Engineer: The target is a DUF6966 domain-containing protein from an unclassified Arthrobacter: MEILSPAAEVSALNIQQPVEEIRDEILSAAAAVRAAARLENDEWRSGVAARIEELFAGVTEAGDLRERAADCLGLYGGMGSFSDVGTELMSDAVSKLRVPLVRARAFEAE

The starting design is a 71-residue minibinder: DESLREVIREFFRHKRFFYFEFSPLLRDYRRSGGGGGEARRDFRRRLRRLLRAFRRWIRRFRRRFLRVLRA

Modelled complex:
Amino acid sequence: MEILSPAAEVSALNIQQPVEEIRDEILSAAAAVRAAARLENDEWRSGVAARIEELFAGVTEAGDLRERAADCLGLYGGMGSFSDVGTELMSDAVSKLRVPLVRARAFEAE
Amino acid sequence: DESLREVIREFFRHKRFFYFEFSPLLRDYRRSGGGGGEARRDFRRRLRRLLRAFRRWIRRFRRRFLRVLRA
């Protein structure tokens, strides 16, 4: 009886994704947004991306990860939002950042 | 030459950014229990700074909005 169920394997994978891994995904994706914004001279998004990097640098606690992700996800939405962009490069970068932010907001391994 | 759509878009951009800055400020205050004199003074100081910046932006926005409506 050593075969683990799929549910037990999913639980083990959640334990193996520590706060720092999701934080690093966010930092990497935010840096990509900042780079794209600089290429397109979008100072606002470059600044917001840098602020997001500041928010997650050094995060080690699940509560901080969730709370800061919730703050960032408030920037997403419709007209005038962080995702309201006119180029494919920026749209792709901003959308890719949303993915780890959603995972961070939903993080429950504590 | 500013279109009405672009002016409205900038309004929502600024509104979202205000909440982005406000949420952690309020959370820090609530975690202090809201009872310490230093925590309350710090919250009021940071909130005044944020509101001052927002009011400055609102005044500029109103002028632009009215200019667009007159065009």

How does it sit?

Analyst: All structures and binding effects here are computed, not measured. The binder lays its first helix across a helical face of the target and an adjoining loop. Binder Arg5, Ile8, Arg9 and Phe12 gather around the loop's Met79, Phe20 occupies the middle, and Arg27 and Arg31 reach acidic target residues at the far end.

Engineer: What does F20R do?

Analyst: Predicted affinity decreases sharply. Binder Phe20 packs against target Arg51, Leu55, Asp71, Cys72 and Leu75, whereas the mutant has no reliable placement. A charged side chain probably suits this partly hydrophobic site much less than a nonpolar ring.

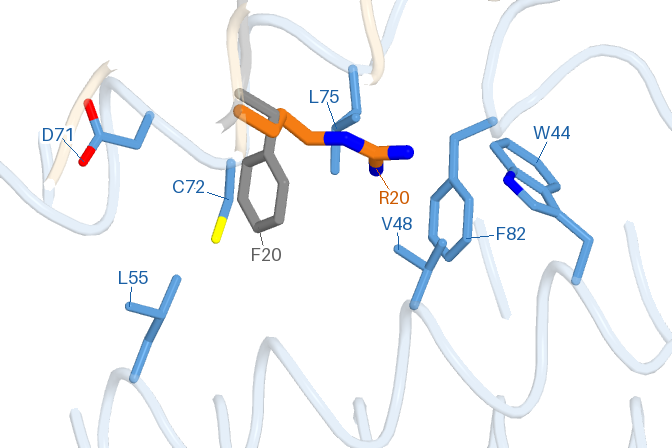
F20R overlaid on the earlier pose near target Leu55, Cys72 and Leu75, with the old side chain gray, the new orange and target residues blue. Dashes in these pictures mark polar contacts in a single prediction; the text counts only contacts that most of the models share.

Engineer: And E21T?

Analyst: Predicted binding is weaker. Binder Glu21 forms a salt bridge with target Arg51, which short, neutral threonine cannot replace. That loss is the likely cause, though the mutant's pose is uncertain.

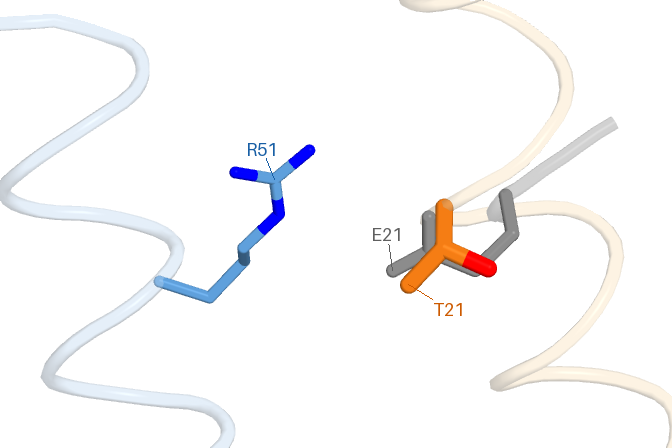
E21T beside target Arg51.

Engineer: What about I8V+R27N?

Analyst: The pair is predicted to bind far worse. Binder Ile8 rests on target Met79, and Arg27 pairs with target Glu67 and Asp71. Valine shortens one side chain and asparagine removes the other's charge, but this mutant, which finds no dependable pose, cannot separate the effects.

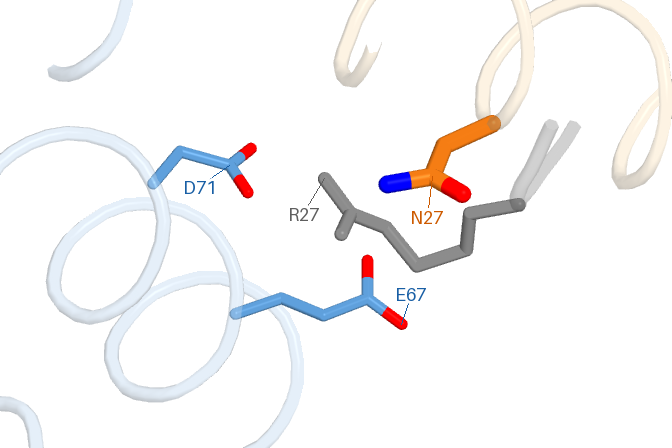
R27N, from the double mutant, with target Glu67 and Asp71.

Engineer: And R27N alone?

Analyst: It is predicted to weaken binding greatly, again leaving the pose unresolved, so I8V is not needed to explain the previous drop. This design seems to depend on Arg27's salt bridges to the target's acidic patch. The starting sequence remains the working design.

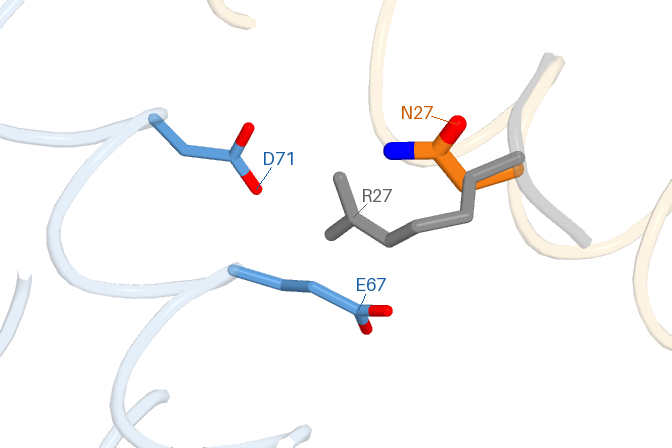
R27N overlaid on the earlier pose, near target Glu67 and Asp71.

Engineer: How does R16Y fare?

Analyst: Predicted affinity increases. Binder Tyr16 keeps the arginine's packing on target Leu75 and Ser81, adds Gly80, and hydrogen-bonds to the backbone of Gly78 instead of Met79. A flat ring with a polar tip plausibly suits a glycine-rich loop, whose backbone is accessible. R16Y joins the working design.

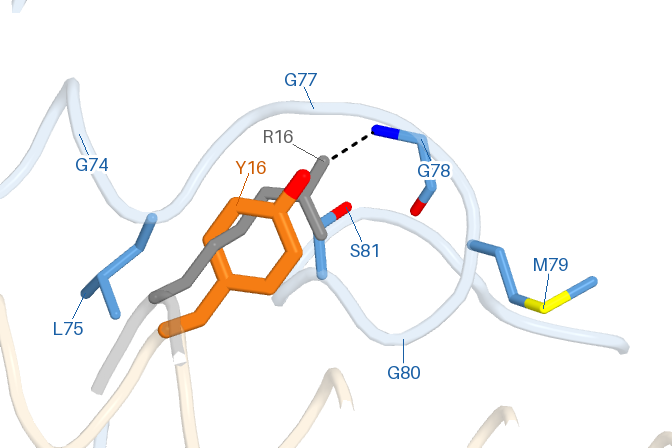
R16Y with target Leu75 and the loop from Gly77 to Ser81.

Engineer: What happens with R13M+F20Y?

Analyst: The modelled interface deteriorates badly, and no trustworthy pose emerges. Binder Arg13 lies against target Trp44 and Gly80, while Phe20 holds the central site. Tyrosine's hydroxyl may be hard to accommodate there, but the methionine could also be responsible.

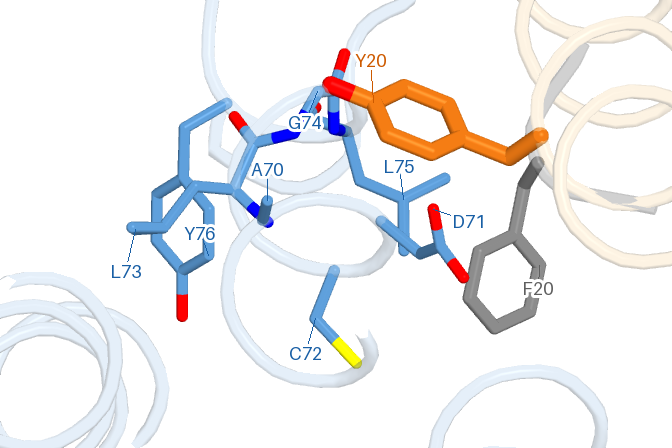
F20Y overlaid on the earlier pose, near target Asp71, Cys72 and Leu75.

Engineer: And K15V?

Analyst: This mutant is predicted to bind better and becomes the working design. Neither lysine nor valine at binder position 15 touches the target consistently, so the contacts do not explain the gain.

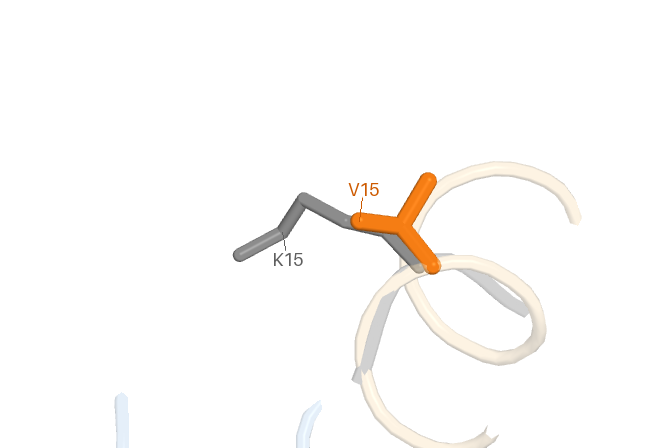
K15V, with no target residue close enough to draw.

Engineer: What does E21K do?

Analyst: Predicted affinity decreases. The salt bridge to target Arg51 disappears, and binder Lys21 finds no lasting partner. Together with the threonine result, this suggests that the position needs its negative charge.

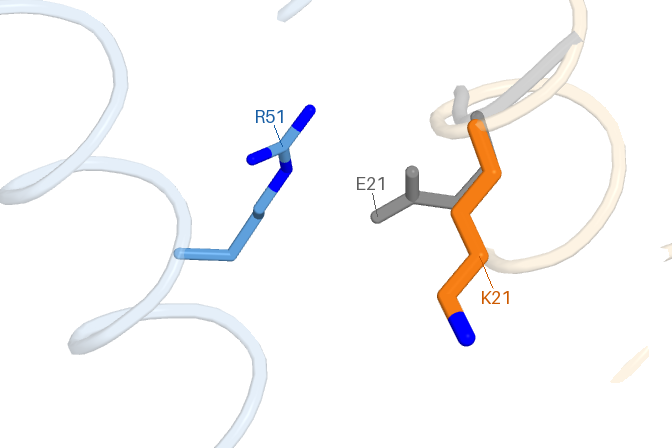
E21K beside target Arg51.

Engineer: How about R13Q+P24V?

Analyst: The modelled interface improves, and both are kept. Binder Gln13 packs on target Trp44 and Gly80, without the arginine's like charge near target Arg45. Where binder Pro24 only grazes target Asp71, valine packs against both Asp71 and Leu55. Salt bridges also appear from binder Asp28 to target Arg68 and binder Arg31 to target Asp64. Less repulsion, fuller packing and a helix freed of proline could all contribute, but neither substitution is isolated.

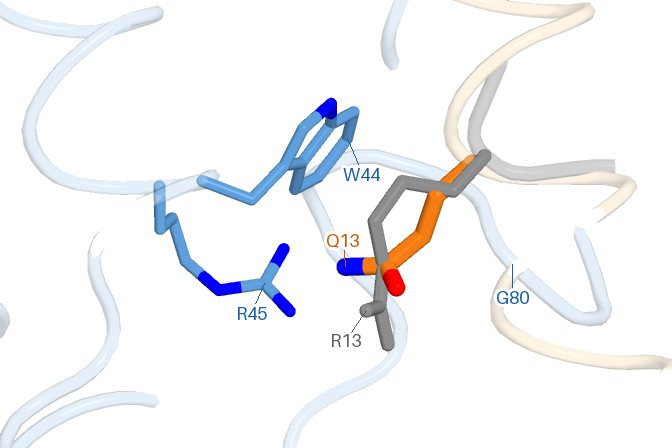
R13Q with target Trp44, Arg45 and Gly80.

Engineer: And Y16M?

Analyst: It is predicted to weaken binding. Binder Met16 merely brushes target Gly74 and Leu75, giving up tyrosine's loop packing and its hydrogen bond to Gly78. Binder Arg9 also loses target Met79, although binder His14 gains contact with target Trp44. Hydrophobicity alone appears insufficient at position 16.

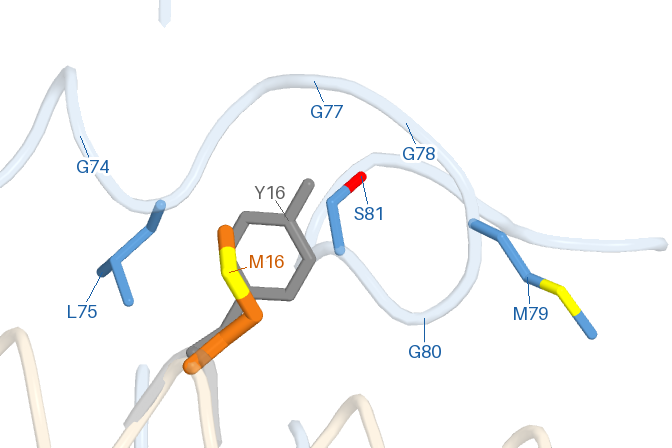
Y16M near target Gly74, Leu75 and the Gly77 to Ser81 loop.

Engineer: What comes of Y19R+R27G?

Analyst: Predicted binding is stronger, and the working design takes both. Binder Tyr19 has no stable contact, whereas Arg19 hydrogen-bonds to the backbone of target Gly74. Gly27 gives up the arginine's packing on target Glu67 and Asp71 and its salt bridge to Asp71. However, binder Ser23 now hydrogen-bonds to Asp71, and binder Arg30 pairs with Glu67. These replacements may explain why losing Arg27 is tolerated here, unlike in R27N. Neither substitution can be credited alone.

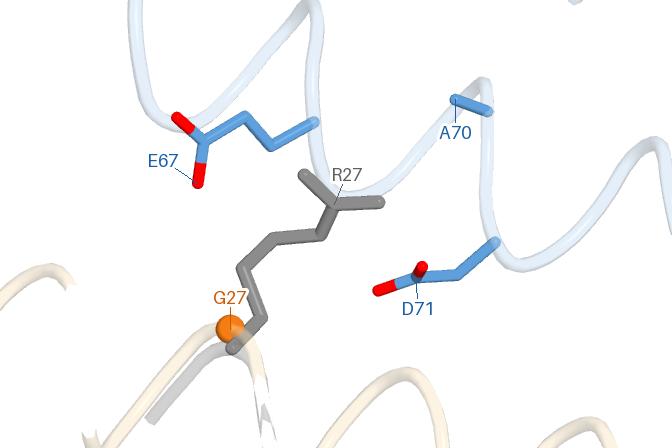
R27G with target Glu67, Ala70 and Asp71.

Engineer: And S3T?

Analyst: Predicted affinity is essentially unchanged. Binder position 3 makes no persistent target contact with either side chain, so serine stays.

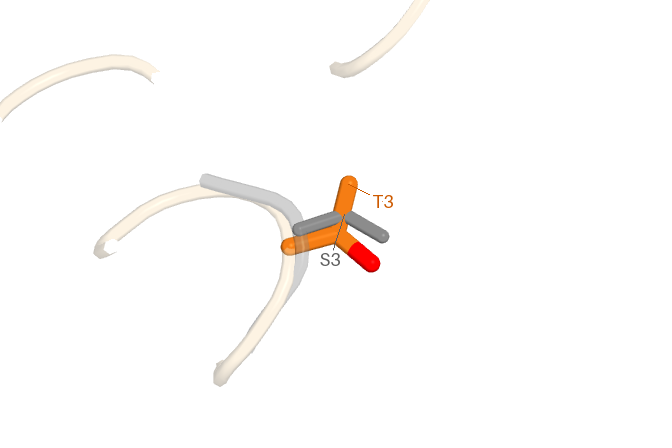
S3T, with no target residue near enough to show.

Engineer: What about R5Y?

Analyst: Predicted binding is about the same. Binder Tyr5 packs on target Met79, which Arg5 by now scarcely reaches. Extra contact at this edge seems to add little, and it is not kept.

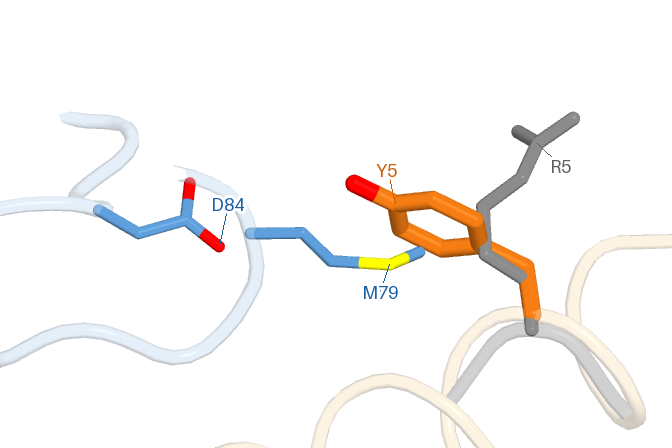
R5Y near target Met79 and Asp84.

Engineer: How does F12N compare?

Analyst: The modelled interface is about as good as before. Binder position 12 trades packing on target Met79 for a hydrogen bond to its backbone. Binder Ile8 gains contact with Met79 and Tyr16 with target Gly77, but binder Arg30 loses target Glu67. The changes may cancel, and Phe12 stays.

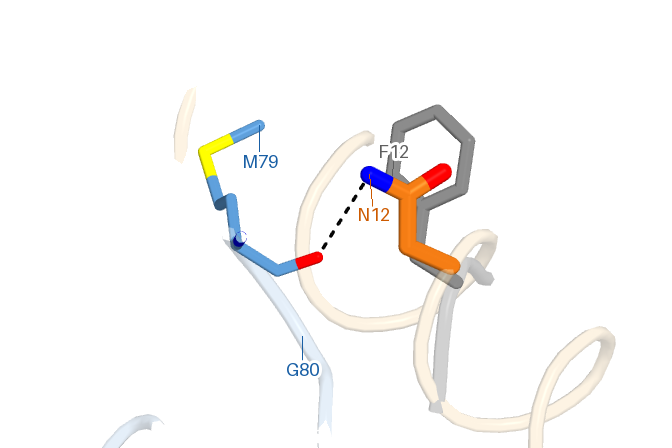
F12N with target Met79 and Gly80.

Engineer: And together, as R5Y+F12N?

Analyst: Predicted affinity again holds level. Both new side chains pack on target Met79, and Asn12 also hydrogen-bonds to its backbone. Binder Tyr16 again gains target Gly77 while Arg30 loses target Glu67. The working design stays as it is.

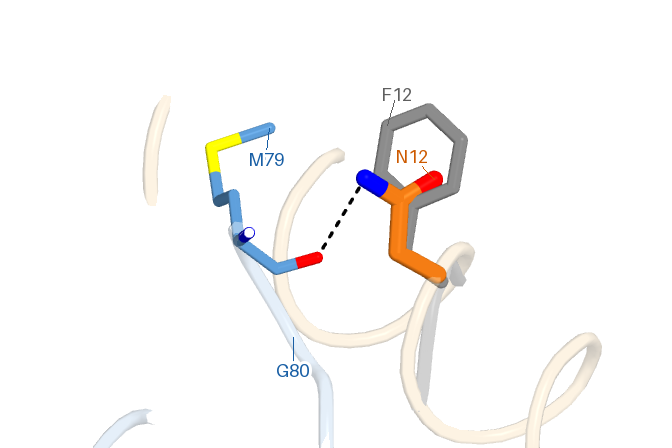
F12N, from the double mutant, beside target Met79 and Gly80.

Engineer: What does Y16E+R19K do?

Analyst: Predicted binding is much weaker. Binder Glu16 makes only glancing contact with target Gly74 and Leu75, and Lys19 loses the arginine's hydrogen bond to Gly74. Both holds on the target backbone vanish, the one to Gly78 included, though each substitution's share is unknown.

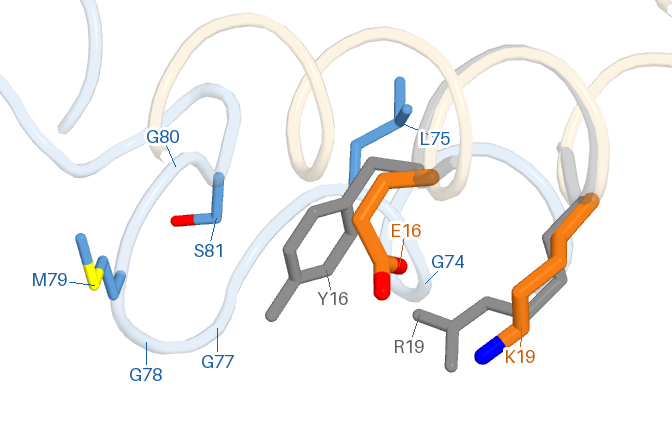
Y16E+R19K near target Gly74, Leu75 and Gly78.

Engineer: And V24L?

Analyst: The mutant is predicted to bind worse. Binder Leu24 touches target Leu55 and Asp71 just as valine does, and binder Phe17 gains target Trp44. But the salt bridges from binder Arg30 to target Glu67 and binder Arg31 to target Asp64 are lost. The larger side chain may nudge the helix away from these partners, so valine stays.

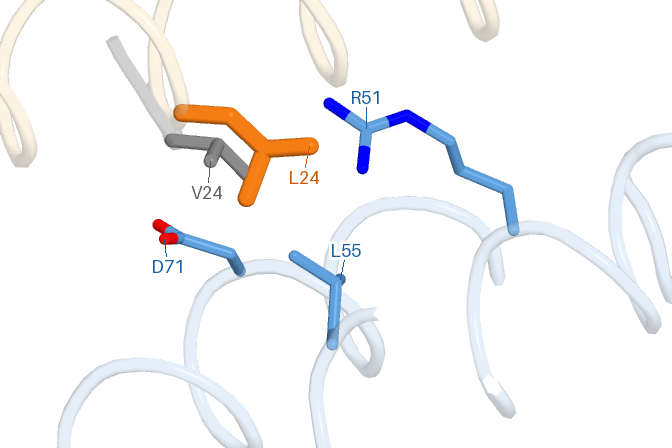
V24L with target Arg51, Leu55 and Asp71.

Engineer: Which design comes out best overall?

Analyst: The one carrying R13Q+K15V+R16Y+Y19R+P24V+R27G, which has a confidently modelled interface and is predicted to bind far better than the start: DESLREVIREFFQHVYFFRFEFSVLLGDYRRSGGGGGEARRDFRRRLRRLLRAFRRWIRRFRRRFLRVLRA

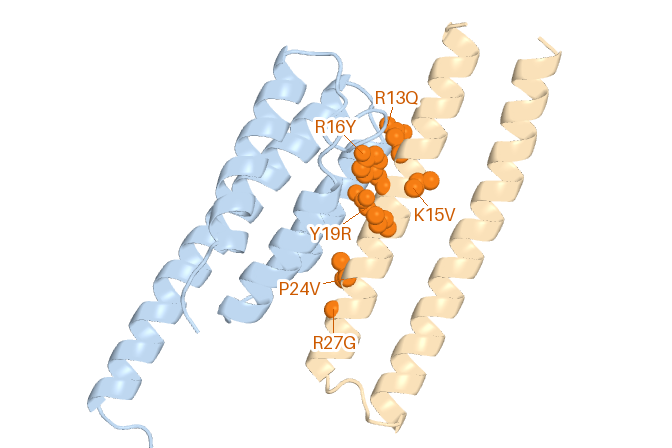
The final complex, with the target pale blue, the binder pale orange and side chains that differ from the start as orange spheres.

Engineer: So what does this target want from a binder?

Analyst: The predictions favor a helix with a nonpolar center: Phe20 against target Leu55, Cys72 and Leu75, flanked by Phe17 on target Val48 and a compact Val24. Toward the loop, they favor binder Tyr16, which both packs and hydrogen-bonds, and Arg19 reaching the backbone of target Gly74. Neutral Gln13 fits beside target Trp44 and Arg45, while binder positions 5 and 12 tolerate alternatives around target Met79.

They also favor complementary charges: binder Glu21 with target Arg51, Asp28 with target Arg68, Arg9 with target Asp84, and Arg30 and Arg31 with the acidic patch at target Glu67 and Asp64. The changes to avoid, by these predictions, are arginine at binder position 20, loss of the acid at 21, methionine and probably glutamate at 16, extra bulk at 24, and removing Arg27 unless other residues take over target Glu67 and Asp71.